# Mutations in a minibinder against a PAS domain-containing protein

The target was a PAS domain-containing protein from Alphaproteobacteria.

Target sequence: MIVTNRHTGADFRLPHADQVQVDTFPAESPVVALYRYWQSIVPEPGALPGRQHLDPLDIDTAAMPWMFFMDVLREADGTYDYLYRVVGTGNVALVGKDATGKRANDAFGRVHSAFVLGTFDQTVESAVPTFWIGGAPHERFGDIILHRALFPMAGDGRTVDMLLCIAVPWPVP

Starting binder sequence: GLSAEQFERLVENAFLIFEALFGPDRFPDATPEQKEAFAAEYREVILAFLAKLFEKGDPNDPEVQALKAKVRAVFDRYEALQ

Structure prediction before any mutation:
């Protein structure tokens, strides 16, 4: 996947995204809404929420087109892969492909998407939300800025088995 | 207010998310007929909930909350069959 840097015009194989804190986002960003929701379903201090705690009826509908979910696959060699369970229709349109049902390594390849896959790995290993601002991952969208967040989920409260994710263009189209 | 096209996309994404989290795969012992009945029933109640949410514009509205409870009751009933 090739992304063009909007400040330099250069193409790159990784999105240029900065890790930020949630307070960098505007208060009305769907990223902030989804973060607030994720916090609200934490079952007890120090634990991660699991998929059993998700109630889609409580998710801000403005976030839904831009959400995607991945199962974490822990490979025998100690590396991670990710299975896309759902990709919102806004993200499908933004990226130009629907990766639902595919492994991330098959859809993008480590060489082509090492930074993006690295952000997934970082979120799994740290077991805390990660927040990112940067260029869109697909050249057809040019200078679109993405607000991204990755939220770890764990059915047992501890071992991350799912990522709840959002990548929304800002301003929202 | 949402346009009709925006509402259709909202409904589509809600069903994608519901299918991923609470869909027939949560009920591995269900028969194909039970899975079809669940899919039809949850579609009906989710559409009613979203239509009311769009109409009222307030997720805390009592009618919206009542429909949310109906959606939850459908999921709970099918989960109890397992």
């Amino acid at each position: 996947m090739i992304v063009t840097n909007r400040h330099t015009g250069a193409d790159f194989r990784l999105p240029h995204a900065d890790q930020v804190q949630v307070d960098t986002f505007p208060a009305e960003s769907p990223v902030v809404a989804l973060y607030r929701y994720w916090q609200s379903i934490v079952p007890e201090p120090g634990a991660l929420p699991g998929r059993q705690h998700l109630d889609p009826l409580d998710i801000d509908t403005a976030a839904m087109p831009w959400m995607f979910f991945m199962d974490v696959l822990r490979e025998a060699d100690g590396t991670y892969d990710y299975l896309y369970r759902v990709v919102g229709t806004g993200n499908v349109a933004l990226v130009g492909k629907d990766a639902t049902g595919k492994r991330a390594n098959d859809a993008f390849g480590r060489v082509h998407s090492a930074f993006v896959l690295g952000t997934f790995d970082q979120t799994v290993e740290s077991a805390v939300p990660t927040f990112w601002i940067g260029g869109a991952p697909h050249e057809r969208f040019g200078d679109i800025i993405l607000h991204r967040a990755l939220f770890p989920m764990a059915g047992d409260g501890r071992t991350v088995d799912m990522l709840l994710c959002i990548a929304v263009p800002w301003p929202v189209p | 207010g949402l346009s009709a096209e925006q509402f259709e996309r909202l409904v589509e994404n809600a069903f994608l998310i519901f299918e991923a989290l609470f869909g027939p795969d949560r009920f591995p012992d269900a028969t194909p007929e039970q899975k079809e009945a669940f899919a039809a029933e949850y579609r009906e109640v989710i559409l009613a909930f979203l239509a009311k949410l769009f109409e009222k514009g307030d997720p805390n509205d009592p009618e919206v909350q009542a429909l949310k409870a109906k959606v939850r009751a459908v999921f709970d009933r099918y989960e109890a069959l397992q």

All structures and binding outcomes described here were computed, and none was measured.

## Ile17 to Ala and Phe18 to Leu

Mutating Ile17 to Ala and Phe18 to Leu in the binder's first helix produced a large predicted loss relative to the starting design. That design remained the parent, the best so far and the basis for the next variant.

Ile17 had rested against the target's Pro56, Met64, Met67 and Phe69, and Phe18 against Pro56 and Leu57. With both side chains shortened, the binder could not be placed reliably. The pair probably left this hydrophobic surface underfilled, although their separate effects were unresolved.

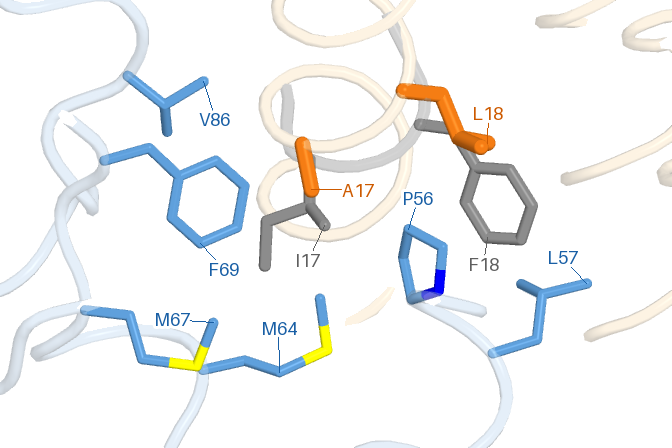
Ile17 to Ala and Phe18 to Leu near target Pro56, Leu57, Met64, Met67 and Phe69, with old side chains gray, new ones orange and target residues blue. Here and below, any dashes link polar atoms that lie close in one sampled model; the text follows the consensus of the predictions, so the two can differ.

## Asn13 to Glu

A predicted loss followed the mutation of Asn13 to Glu, also in the first helix. In the parent, Asn13 touched the target's Met64, Pro65 and Thr89 and hydrogen-bonded to Thr89, including its backbone. The variant had no dependable binding mode. Glutamate is longer, charged and unable to donate a hydrogen bond from its side chain, so it probably could not reproduce that fit.

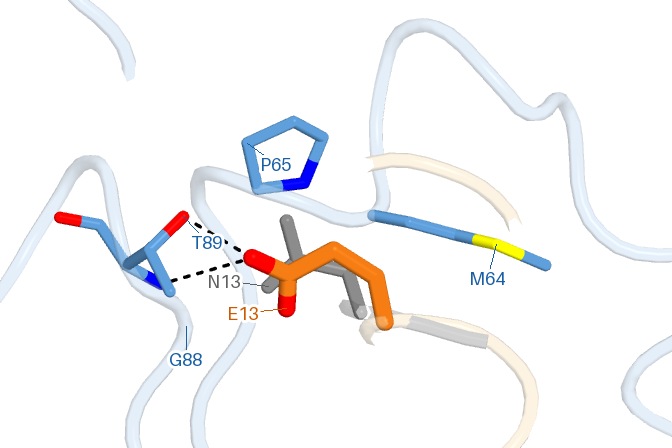
Asn13 to Glu beside target Met64, Pro65 and Thr89.

## Phe49 to Tyr

Changing Phe49 to Tyr in the binder's second helix left predicted binding essentially unchanged, and the parent was kept. Both rings lay against the target's Leu57. The added hydroxyl found no partner on the target, which suggested that the shared aromatic ring supplied the useful contact.

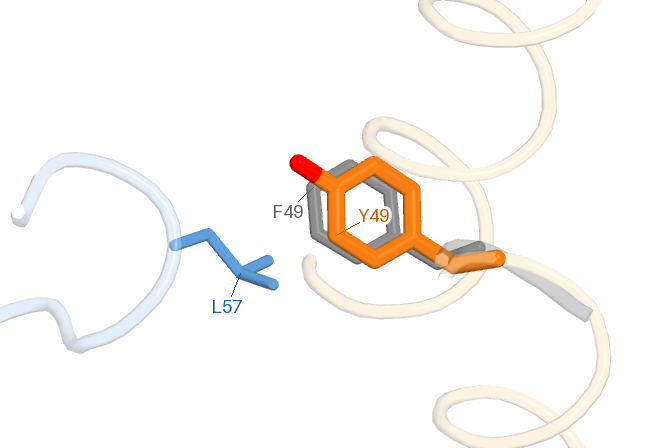
Phe49 to Tyr next to target Leu57.

## Asn13 to Leu and Ala20 to Leu

The variant combining Asn13 to Leu with Ala20 to Leu gave a predicted loss. Its position on the target was uncertain. Leucine is close to asparagine in size but lacks the amide that bonded to the target's Thr89. Further along the first helix, Ala20 had touched the target's Val86 and made a backbone hydrogen bond to Arg51, and a larger residue may have crowded that spot. Either mutation could have been responsible.

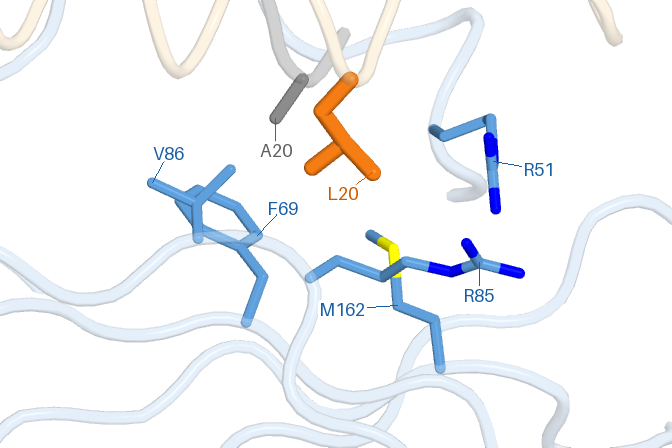
Ala20 to Leu among target Arg51, Phe69, Arg85, Val86 and Met162.

## Phe49 to Lys

Replacing Phe49 with Lys led to a predicted loss. The ring that had covered the target's Leu57 was gone, and no convincing complex emerged. Since tyrosine had been tolerated, the likely explanation was that a flexible, charged chain substituted poorly for a broad aromatic surface.

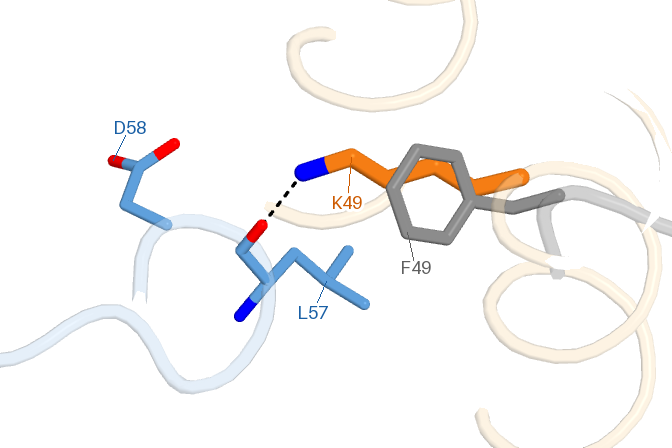
Phe49 to Lys near target Leu57 and Asp58.

## Ala20 to Gly and Tyr42 to Gln

Together, Ala20 to Gly and Tyr42 to Gln yielded a predicted gain, and this variant became the parent.

Gly20 only grazed the target's Arg85 and Val86 and lacked alanine's backbone bond to Arg51. Position 42, in the second helix, made no lasting target contact as either residue. Elsewhere, binder Leu10 and Ala14 gained contact with the target's Met64, and binder Leu21 reached Met162. Binder Glu12 lost touch with the target's Thr89, as did Phe18 with Leu57. Removing the methyl group may have let the first helix settle differently, but neither mutation was tested alone, so neither could be credited.

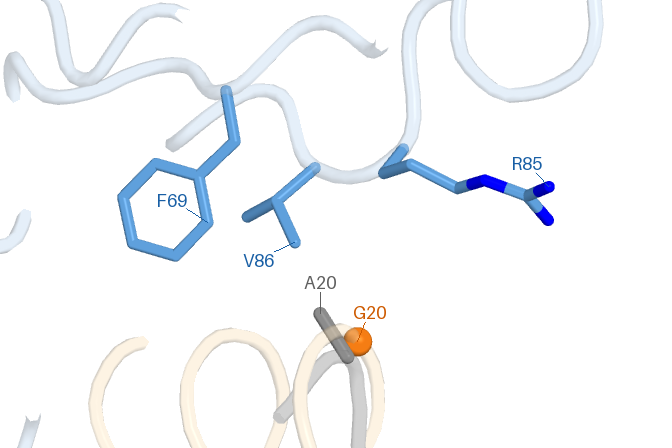
Ala20 to Gly near target Phe69, Arg85 and Val86.

## Leu21 to Ile and Phe54 to Leu

Predicted binding held roughly level when binder Leu21 was mutated to Ile and Phe54 to Leu, so neither was carried forward. At position 21, in the first helix, isoleucine kept leucine's contacts with the target's Leu54, Pro56 and Phe69. It lost Met162 but formed a backbone hydrogen bond to Arg51. Binder Phe54, in the second helix, had merely brushed the target's Thr61, and its replacement made no consistent contact. Preserving most of the hydrophobic packing appeared to be sufficient.

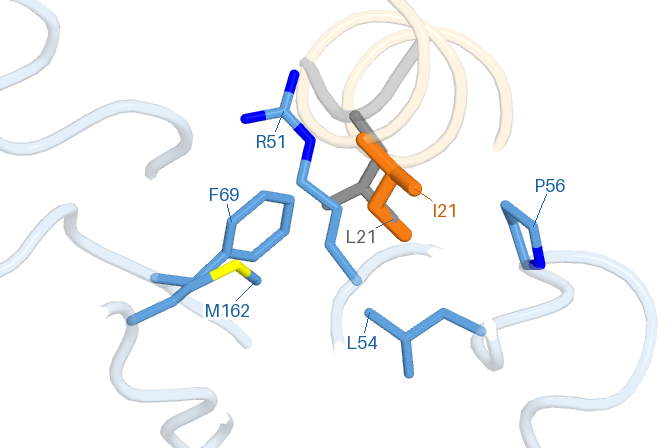
Leu21 to Ile among target Arg51, Leu54, Pro56, Phe69 and Met162.

## Lys68 to Glu

Mutation of Lys68 to Glu, in the binder's third helix, caused a large predicted loss. The lysine had formed salt bridges with the target's Asp55 and Asp58 while lying against Leu57. The variant could not be positioned with confidence. Reversing the charge presumably turned attraction to these aspartates into repulsion.

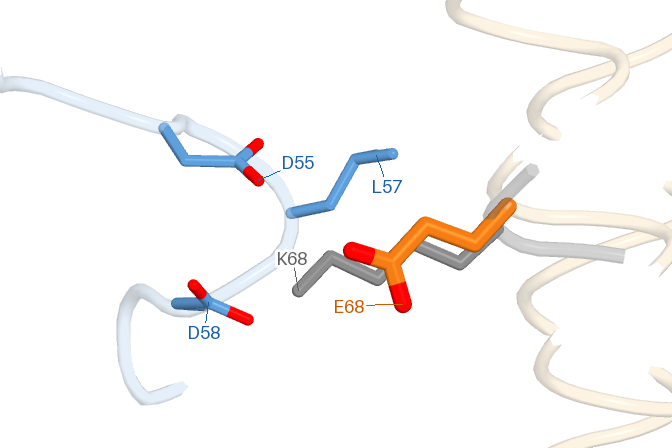
Lys68 to Glu beside target Asp55, Leu57 and Asp58.

## Phe75 to Lys

A predicted gain came from mutating Phe75 to Lys in the third helix, and the variant was adopted as the parent.

Neither residue contacted the target consistently, but other contacts shifted. Binder Arg72 formed a salt bridge with the target's Asp55 in place of Lys68, and binder Arg26, in a loop, came against the target's Arg51. Binder Ile17 lost contact with Phe69, and binder Asp25 lost its salt bridge to Arg85. These exchanges did not clearly explain the gain. Extra positive charge on the helix facing the target's aspartates, or altered packing within the binder, may have helped.

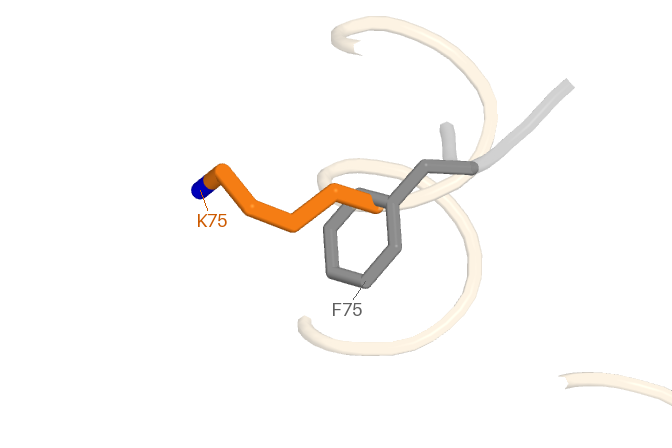
Phe75 to Lys, with no target residue close enough to be drawn.

## Lys68 to Trp

Exchanging Lys68 for Trp resulted in a predicted loss. Tryptophan touched the target's Asp55 and Leu57, but could not replace the lysine's salt bridge to Asp58. The binder's Val71 also lost contact with Leu57. The larger nonpolar surface apparently failed to make up for the missing charge, and may have disturbed neighbouring packing.

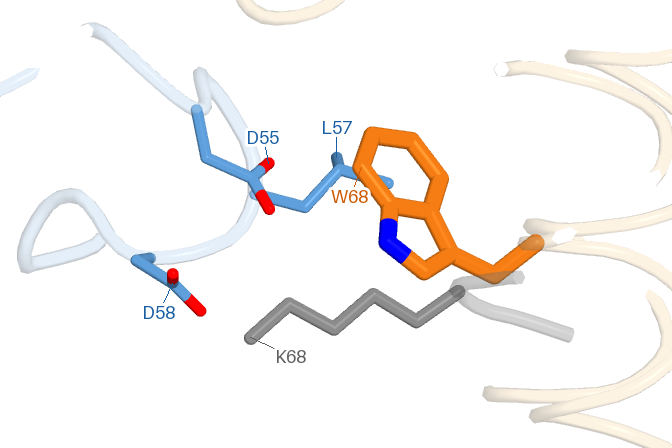
Lys68 to Trp near target Asp55, Leu57 and Asp58.

## Lys68 to Asn

The Lys68 to Asn variant showed a predicted loss. Asparagine still touched the target's Leu57, while the salt bridge to Asp58 disappeared. Acidic, aromatic and neutral polar replacements had now all fared worse than lysine, which pointed to its positive charge and reach as the important features.

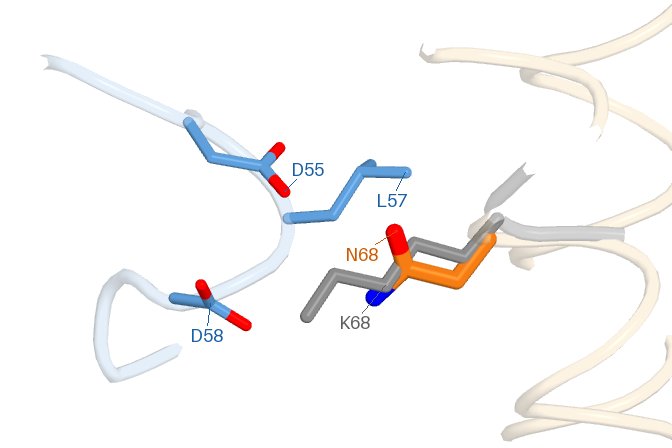
Lys68 to Asn near target Asp55, Leu57 and Asp58.

## Asn13 to Phe

Substituting Phe for Asn13 brought a large predicted loss. No reliable binding mode was found. A phenyl ring could not supply asparagine's hydrogen bonds to the target's Thr89, and it was probably too bulky for the space beside Met64 and Pro65.

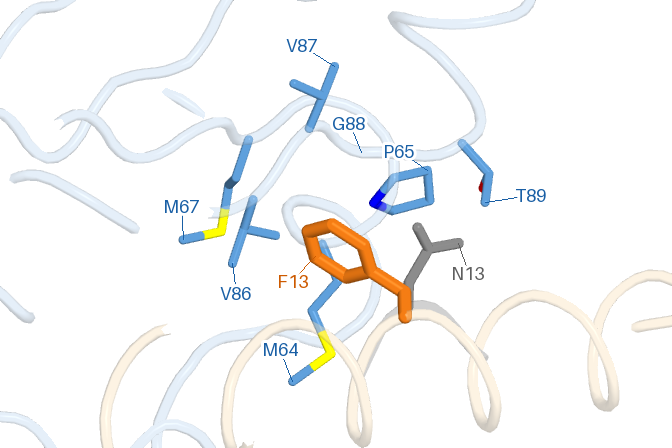
Asn13 to Phe among target Met64, Pro65, Gly88 and Thr89.

## Leu10 to Phe and Asn13 to Ile

Pairing Leu10 to Phe with Asn13 to Ile gave a large predicted loss. Leu10, in the first helix, had lain against the target's Thr61 and Met64, and isoleucine at position 13 lacked the amide that bonded to Thr89. The modelled complex was too uncertain to assign new contacts. The outcome agreed with the other Asn13 mutations, although the larger ring at position 10 may have contributed.

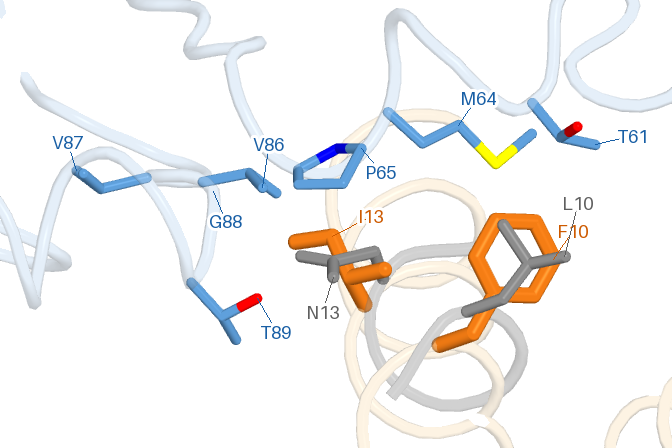
Leu10 to Phe and Asn13 to Ile near target Thr61, Met64, Pro65 and Thr89.

## Val71 to Leu

Lengthening binder Val71 to Leu, in the third helix, produced a predicted loss. Both residues contacted the target's Leu57, so the contacts alone did not explain the result. Valine may already have filled the available space, leaving the longer side chain to fit awkwardly.

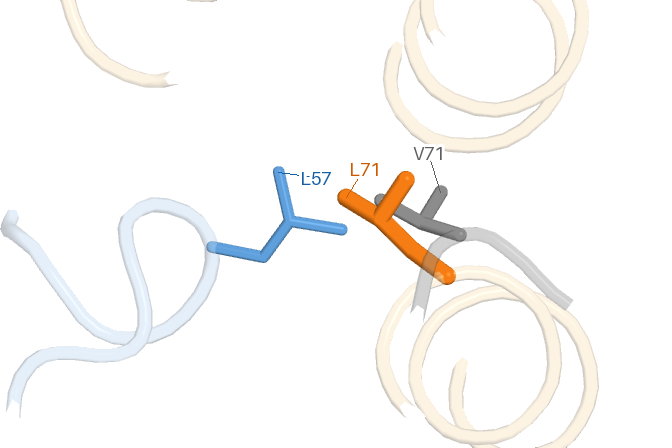
Val71 to Leu against target Leu57.

## Asn13 to Trp

With Asn13 mutated to Trp, the predicted loss was large. The binder again lacked a well-defined position on the target. Tryptophan can donate a hydrogen bond, but its bulky indole was unlikely to match the geometry of a small amide between the target's Met64, Pro65 and Thr89.

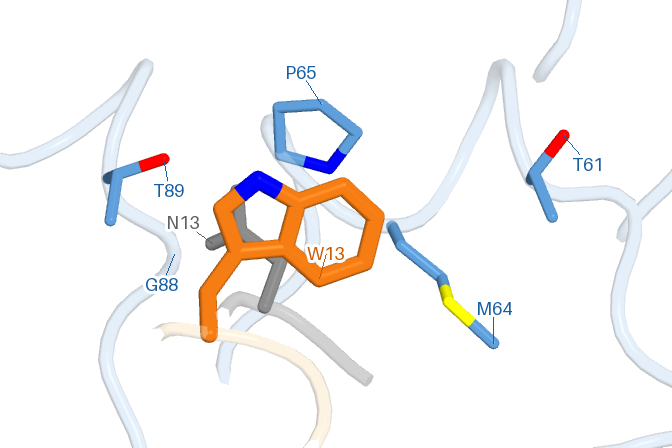
Asn13 to Trp near target Thr61, Met64, Pro65 and Thr89.

## Arg72 to Lys

Mutating Arg72 to Lys in the third helix made little difference to predicted binding, and the parent was retained. Arginine's salt bridge to the target's Asp55 was lost, and Lys72 made no persistent target contact. However, binder Lys68 resumed its pairing with Asp55, and Ile17 regained the target's Phe69. These contacts may have offset the missing bridge.

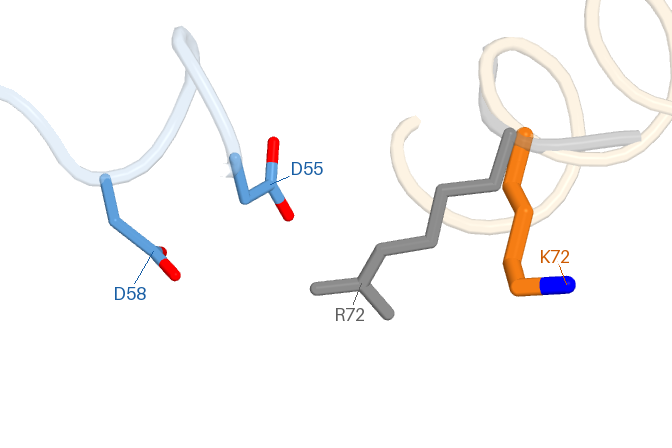
Arg72 to Lys near target Asp55 and Asp58.

## Arg72 to Ala

The Arg72 to Ala variant was about level with the parent in predicted binding and was not taken further. Alanine made no stable target contact, and once more binder Lys68 paired with the target's Asp55 while Ile17 touched Phe69. Even the charge at position 72 therefore seemed dispensable, probably because Lys68 could serve both aspartates. A salt bridge seen in a model need not be essential.

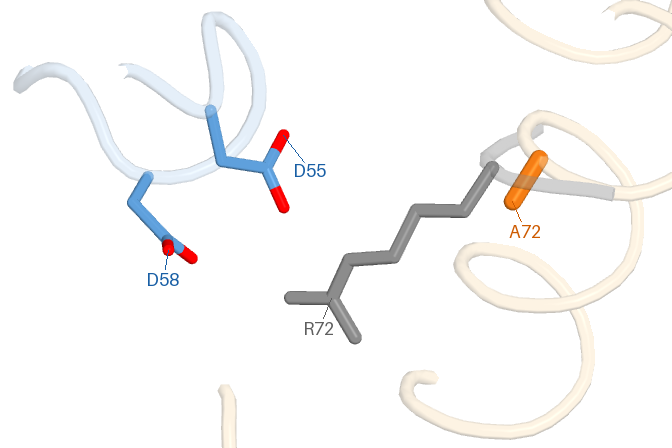
Arg72 to Ala near target Asp55 and Asp58.

## Leu50 to Tyr

Changing Leu50 to Tyr in the second helix produced a large predicted gain, and the mutation was kept.

Leu50 had only skimmed the target's Thr61. Tyrosine instead lay against Leu57, joining binder Phe49, Lys68 and Val71 around that side chain, while binder Phe22 lost contact with the target's Pro56. No hydrogen bond from the new hydroxyl to the target was evident, so the gain most plausibly came from the ring enclosing Leu57 more completely.

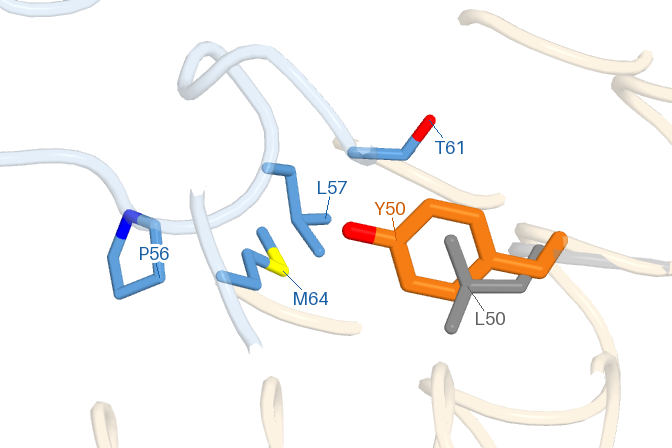
Leu50 to Tyr near target Pro56, Leu57, Thr61 and Met64.

## The final design

The best design overall carried Ala20 to Gly, Tyr42 to Gln, Phe75 to Lys and Leu50 to Tyr. It showed a large predicted gain over the starting design, and its interface was modelled with confidence.

Final binder sequence: GLSAEQFERLVENAFLIFEGLFGPDRFPDATPEQKEAFAAEQREVILAFYAKLFEKGDPNDPEVQALKAKVRAVKDRYEALQ

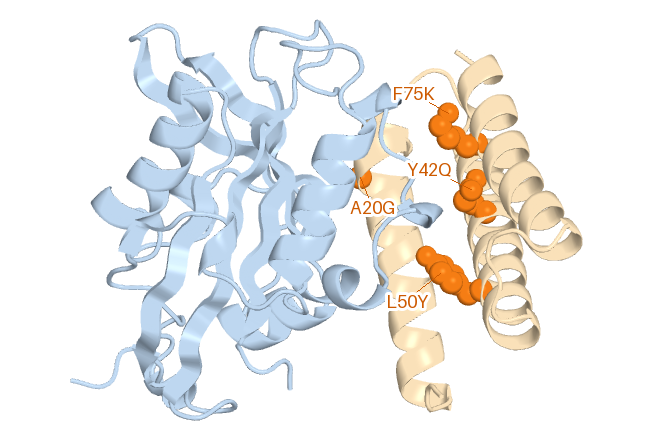
The final complex, with the target pale blue, the binder pale orange and side chains that differ from the start shown as orange spheres.

## What the target wants from a binder

The predictions favored close hydrophobic packing around the target's Pro56 and Leu57. In the final design, binder Phe18, Phe49, Tyr50, Lys68 and Val71 surrounded Leu57. Position 49 accepted either Phe or Tyr, position 50 did much better with Tyr than Leu, and position 71 did better with the smaller Val. Along the first helix, binder Leu10, Ala14, Ile17 and Leu21 covered the adjoining target surface, including Thr61, Met64, Met67 and Phe69.

Two polar residues of the binder appeared hard to replace. Asn13 offered a compact amide to the target's Thr89, and every variant lacking it fared worse. Lys68 offered a long, positively charged side chain to Asp58 and, in some models, Asp55, whereas Arg72 was optional. Binder Arg26 paired with the target's Asp71 in the final model, but it also lay near the like charges of Arg51 and Arg85, and its value was untested. The predictions also favored Gly20 with Gln42, as a pair, and Lys75, though none made a firm target contact.

The changes to avoid, on these predictions, were acidic or bulky residues at binder position 13, loss or reversal of the charge at 68, lysine at 49, leucine at 71, and shrinking positions 17 and 18 together.